The target was a carrier domain-containing protein from Streptomyces.

Target sequence: MTHNLPEPAADLLRAILEALDIPHPATVGDSEVHARVLADRVMHTVVALHGVLDEGVTRHLGIEWTTAHLRERLAEHPPTGYRTAGIPRPGGERP

Starting antibody Fv, numbered sequentially along each chain: VH: QVQLVQSGAEVKKPGASVKVSCKASGYLFEFQDLHWVRQAPGQGLEWMGETHQYFGFITYNEKFKGKATMTRDTSTSTAYMELSSLRSEDTAVYYCTILGLRISALNYWGQGTLVTVSS VL: DIVMTQTPLSLSVTPGQPASISCRSSQSLLRSNGKNLLEWYLQKPGQSPKLLIYKASNRYSGVPDRFSGSGSGTDFTLKISRVEAEDVGVYYCFQSLEAPLTFGQGTKLEIK

All structures and binding effects were computed rather than measured, and the predictions may be mistaken.

The first design changed the starting baseline by VL R31L in CDR-L1, where arginine lay against target E55. Predicted affinity fell. Leucine packed on target D54 and R59 instead, and VH Y54 lost hydrogen bonds to target H44 and R73. A positive side chain probably suited the acidic E55 better.

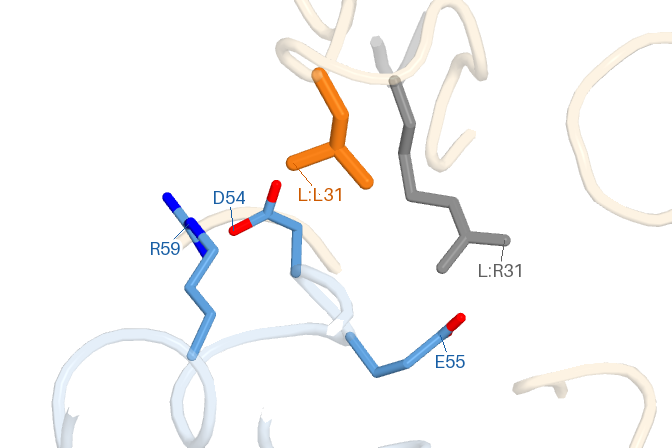
VL R31L near target D54, E55 and R59, with the old side chain gray, the new one orange and target residues blue. Here and below, any dashes link polar atoms that lie close in one sampled model; the discussion ignores those that don't recur across predictions.

VH Y54F/F55Y altered neighboring CDR-H2 aromatics. Y54 hydrogen-bonded to target H44 and, through its backbone, H69 and R73, while F55 nestled among target V47, G51, T58, L61, W65 and H69. The pair was computed to be strongly unfavorable, and the complex could not be modelled reliably. Removing one hydroxyl may have cost a hydrogen bond, or adding the other may have crowded a largely nonpolar pocket.

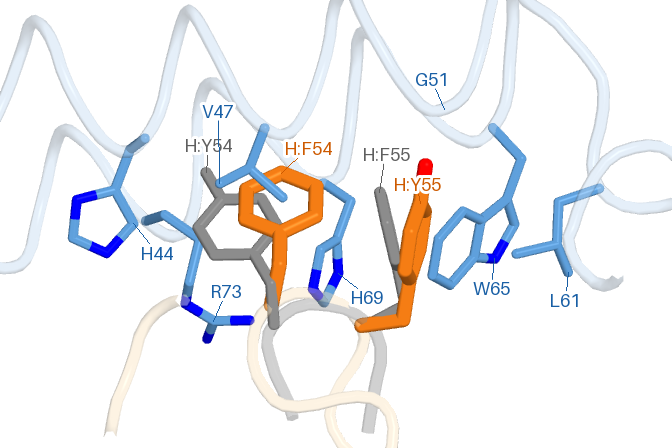
VH Y54F/F55Y with target H44, V47, G51, L61, W65, H69 and R73.

In VH L28D/Y54P, the leucine had rested on target M43, and the tyrosine on target H44, V47, H69 and R73. Predicted affinity fell sharply, with no dependable pose. Proline lacks the ring and backbone NH of tyrosine, and aspartate is a poor partner for methionine, so either could have been responsible.

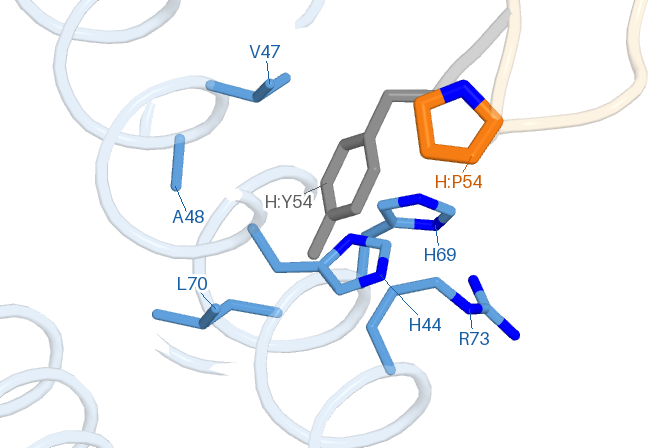
VH Y54P with target H44, V47, A48, H69, L70 and R73.

VH D33N replaced a CDR-H1 residue that had no consistent target contact. It was expected to hurt greatly, and the binding mode became uncertain. Contacts did not explain this, though the charge may have supported the binder's loops.

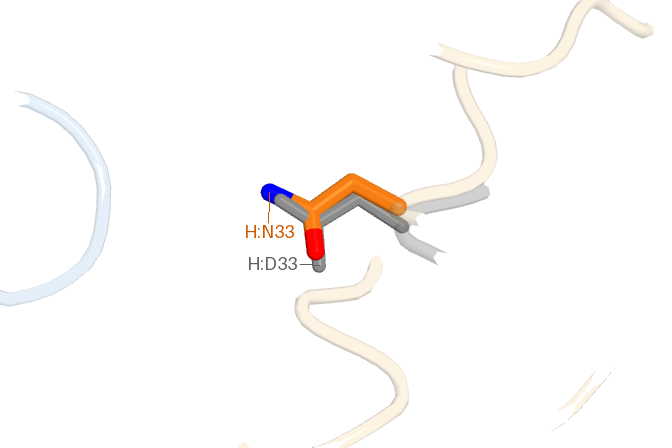
VH D33N, with no target residue near enough to draw.

VH E50K/VL R31K changed a glutamate that grazed target V57 and the arginine beside target E55. The design was computed to be highly unfavorable and yielded no reliable pose. Charge reversal was the more drastic change chemically, but neither substitution was tested alone.

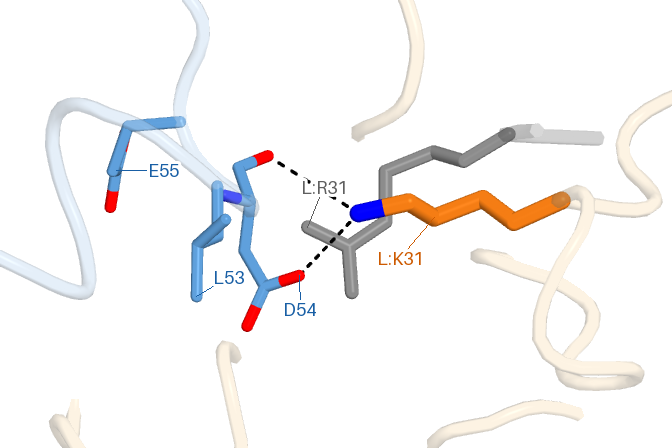
VL R31K with target L53, D54 and E55.

VH F31M/VL E98F replaced a ring lying on target M43, H44 and V47 and a CDR-L3 glutamate paired with target R59. Predicted affinity dropped steeply, and the Fv could not be placed with confidence. Loss of the flat packing surface, the salt bridge or both was the likely cause.

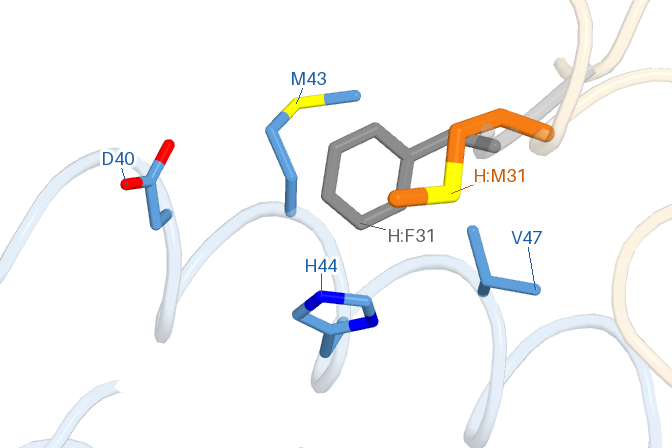
VH F31M with target D40, M43, H44 and V47.

VH G56D added a side chain at a CDR-H2 position with no stable target contact. Predicted affinity rose, and this design became the baseline. Aspartate lightly touched target R73, and the pose shifted: VH E50 gained a hydrogen bond to target T58, while VH Y54 lost one to target H44. Attraction to the arginine may have contributed, as may the repositioning.

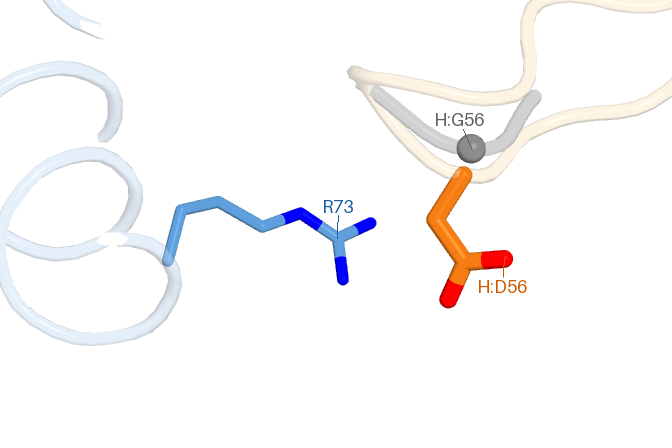
VH G56D with target R73.

VL N33H/L97Y changed an asparagine hydrogen-bonded to the backbone of target L53 and D54, and a leucine that brushed target T58. The pair was computed to be favorable and joined VH G56D in the baseline. Histidine kept the D54 backbone bond and packed on target D54 and E55, tyrosine just reached target R59, and VH Y54 regained its bond to target H44. The imidazole plausibly covered the helix end better while still donating a hydrogen bond, although the substitutions were not separated.

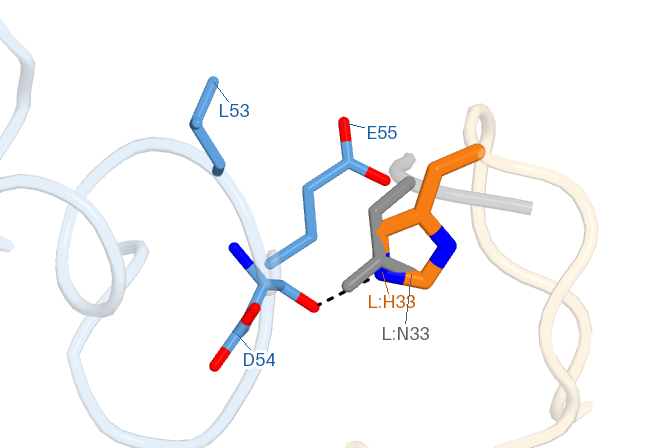
VL N33H with target L53, D54 and E55, the old binder laid onto the new pose.

VH L99G removed a CDR-H3 side chain in marginal contact with target V57. It was expected to hurt considerably. Glycine made no lasting contact, VH L101 came off target H50, and VL H33 came off target E55. The leucine may have braced the loops, which glycine would leave more flexible.

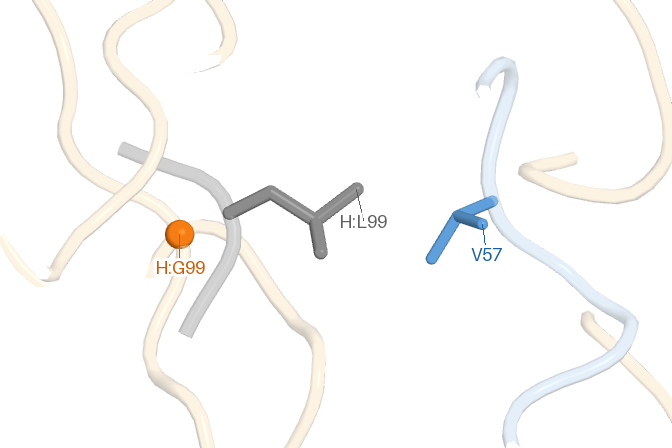
VH L99G with target V57.

VH H52R lengthened a CDR-H2 residue that only skimmed target T58. Predicted affinity fell markedly. Arginine made faint contacts with target T58, R59 and L61, and VL H33 lost its packing on target E55, although VH D56 formed a salt bridge with target R73. The long cation probably fitted poorly where the target's loop entered a helix at R59.

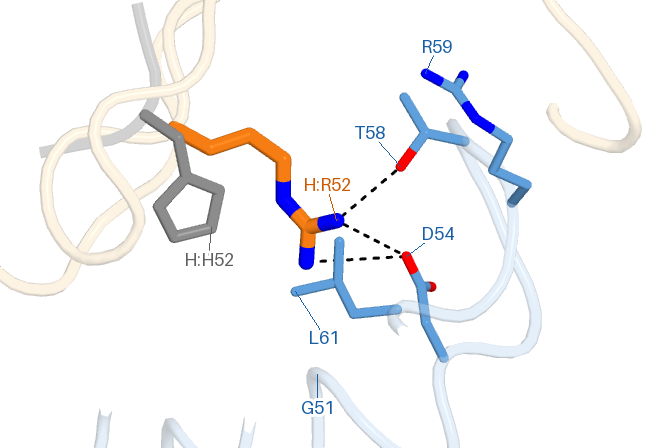
VH H52R with target G51, D54, T58, R59 and L61.

VH H52R/VL R31L combined that substitution near target T58 with replacement of the VL arginine, which now hydrogen-bonded to the backbone of target E55 and packed on E55 and R59. The result was computed to be strongly unfavorable. VH R52 bonded to the backbone of target T58 and R59 but sat close to R59's positive charge, and VL L31 kept only the packing on E55. The new hydrogen bonds apparently did not offset these costs.

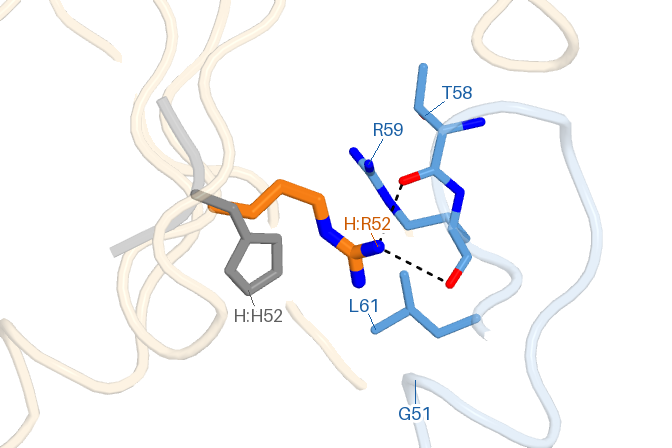
VH H52R with target G51, T58, R59 and L61.

In VH D33N/H52R, the original residues lay at the fringes of target V57 and T58, respectively. Predicted affinity again fell far. Asparagine had no regular contact, and arginine formed a salt bridge with target D54, but VH Y54, F55 and L101 lost contacts with target H44, H69 and V47, respectively. The ion pair seemed a poor exchange for disturbing the central contacts.

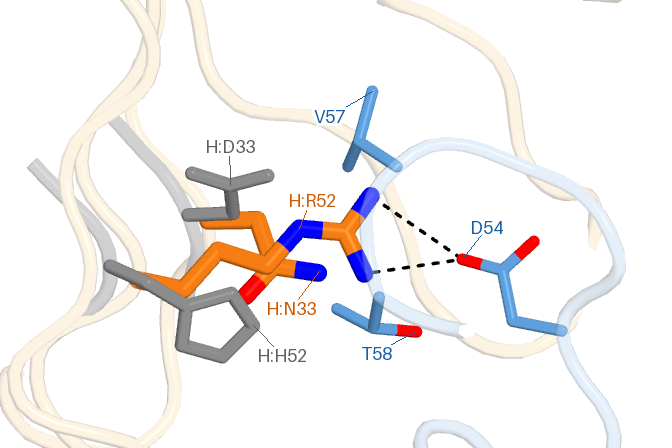
VH D33N/H52R with target D54, V57 and T58.

VH L28M/S104K changed a leucine that no longer held a target contact and a CDR-H3 serine that grazed target D54. The design was expected to hurt. Methionine lightly met target M43, lysine packed on target H50, and VH Y54 lost its bond to the backbone of target H44. The added bulk may have nudged the Fv out of position.

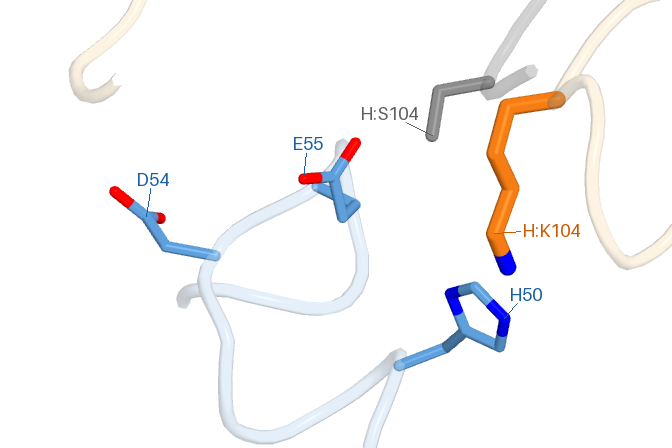
VH S104K with target H50, D54 and E55.

VH H52R/VL S96T altered the histidine beside target T58 and a CDR-L3 serine at the edge of target G56 and V57. It was computed to be very unfavorable. Threonine packed on V57 and arginine bonded to the backbone of target R59, while VL H33 again left target E55. The arginine, similarly damaging alone, could have accounted for the result.

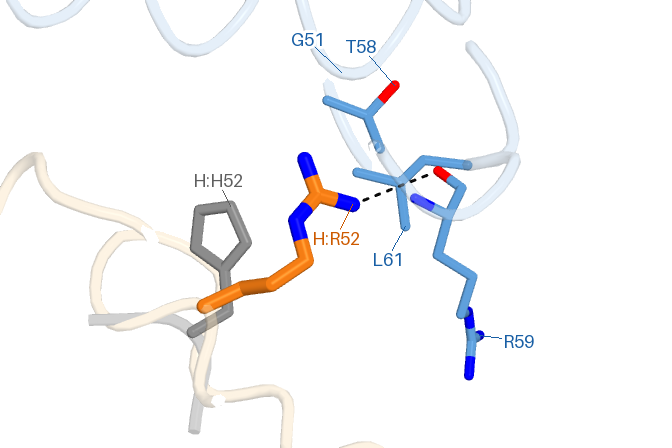
VH H52R with target G51, T58, R59 and L61.

VL R31L/S96T replaced the arginine bonded to the backbone of target E55 and the serine near target G56 and V57. Predicted affinity fell substantially. Leucine still packed on E55 but lost the hydrogen bond and the contact with target R59, while threonine kept serine's light contacts. Losing arginine's polar interactions probably mattered, though an effect of threonine could not be excluded.

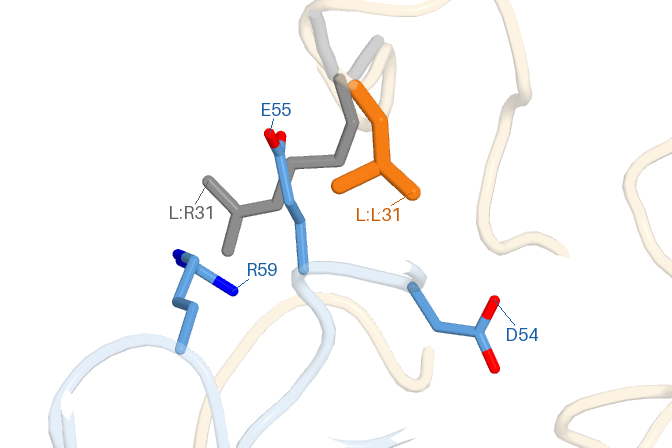
VL R31L with target D54, E55 and R59.

VH Y54R/VL R31Y exchanged the tyrosine bonded to target H44 and H69 and the arginine on target E55. The pair was expected to hurt severely, and no trustworthy pose emerged. It would have placed a cation near target R73 and removed one beside E55, both plausible penalties.

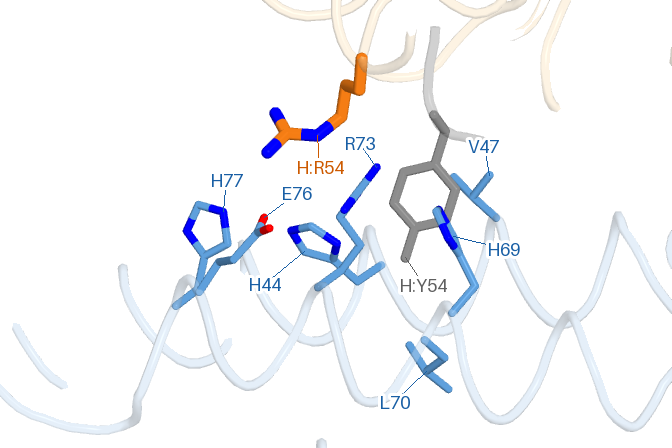
VH Y54R, laid onto the baseline's pose, with target H44, V47, H69, L70, R73, E76 and H77.

VH S104K alone replaced the serine bordering target D54. Predicted affinity fell. Lysine only brushed target H50 and D54, without a salt bridge, while VH L101 lost its packing on H50 and VH Y54 its bond to the backbone of target H44. A small side chain seemed to fit better, and lysine may also have explained the loss with VH L28M/S104K.

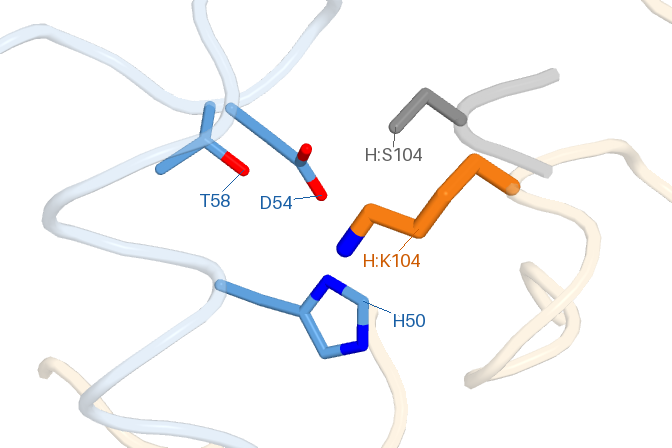
VH S104K with target H50, D54 and T58.

The best design carried VH G56D and VL N33H/L97Y. It was computed to be far more favorable than the start, with a moderately confident interface.

Final sequence: VH: QVQLVQSGAEVKKPGASVKVSCKASGYLFEFQDLHWVRQAPGQGLEWMGETHQYFDFITYNEKFKGKATMTRDTSTSTAYMELSSLRSEDTAVYYCTILGLRISALNYWGQGTLVTVSS VL: DIVMTQTPLSLSVTPGQPASISCRSSQSLLRSHGKNLLEWYLQKPGQSPKLLIYKASNRYSGVPDRFSGSGSGTDFTLKISRVEAEDVGVYYCFQSYEAPLTFGQGTKLEIK

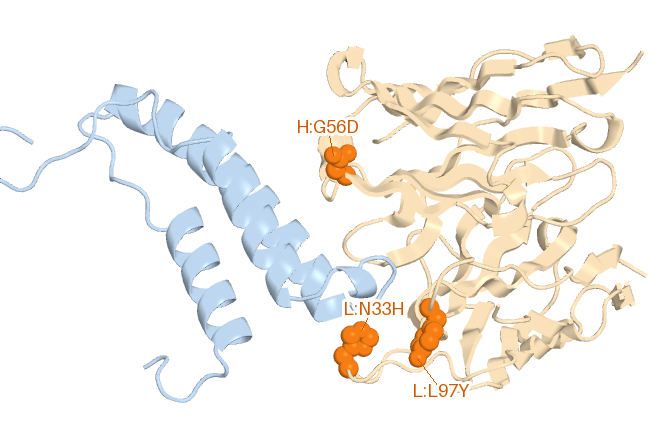
The final complex, with the target pale blue, the binder pale orange and side chains that differ from the start as orange spheres.

Overall, the predictions favored aromatic and nonpolar side chains against the target's helices. VH F31, Y54, F55 and L101 converged on target V47, with Y54 also hydrogen-bonding to target H44 and H69, F55 reaching target L61 and W65, and VH F57 covering target T58, H60 and L61. Around target D54 and E55, they favored hydrogen-bonding residues, namely VL R31, S32 and H33, the last introduced together with VL Y97. VL L101 packed on target V57, and acidic residues at VL 98 and VH 56 faced target R59 and R73, respectively.

The predictions argued against arginine at VH 52, lysine at VH 104, leucine at VL 31, and the loss of VH D33 or L99 despite their scant contacts. Every design that altered VH F31, Y54 or F55 lost a reliable pose, though each carried a second substitution. New salt bridges were not enough to improve predicted affinity when established packing was lost.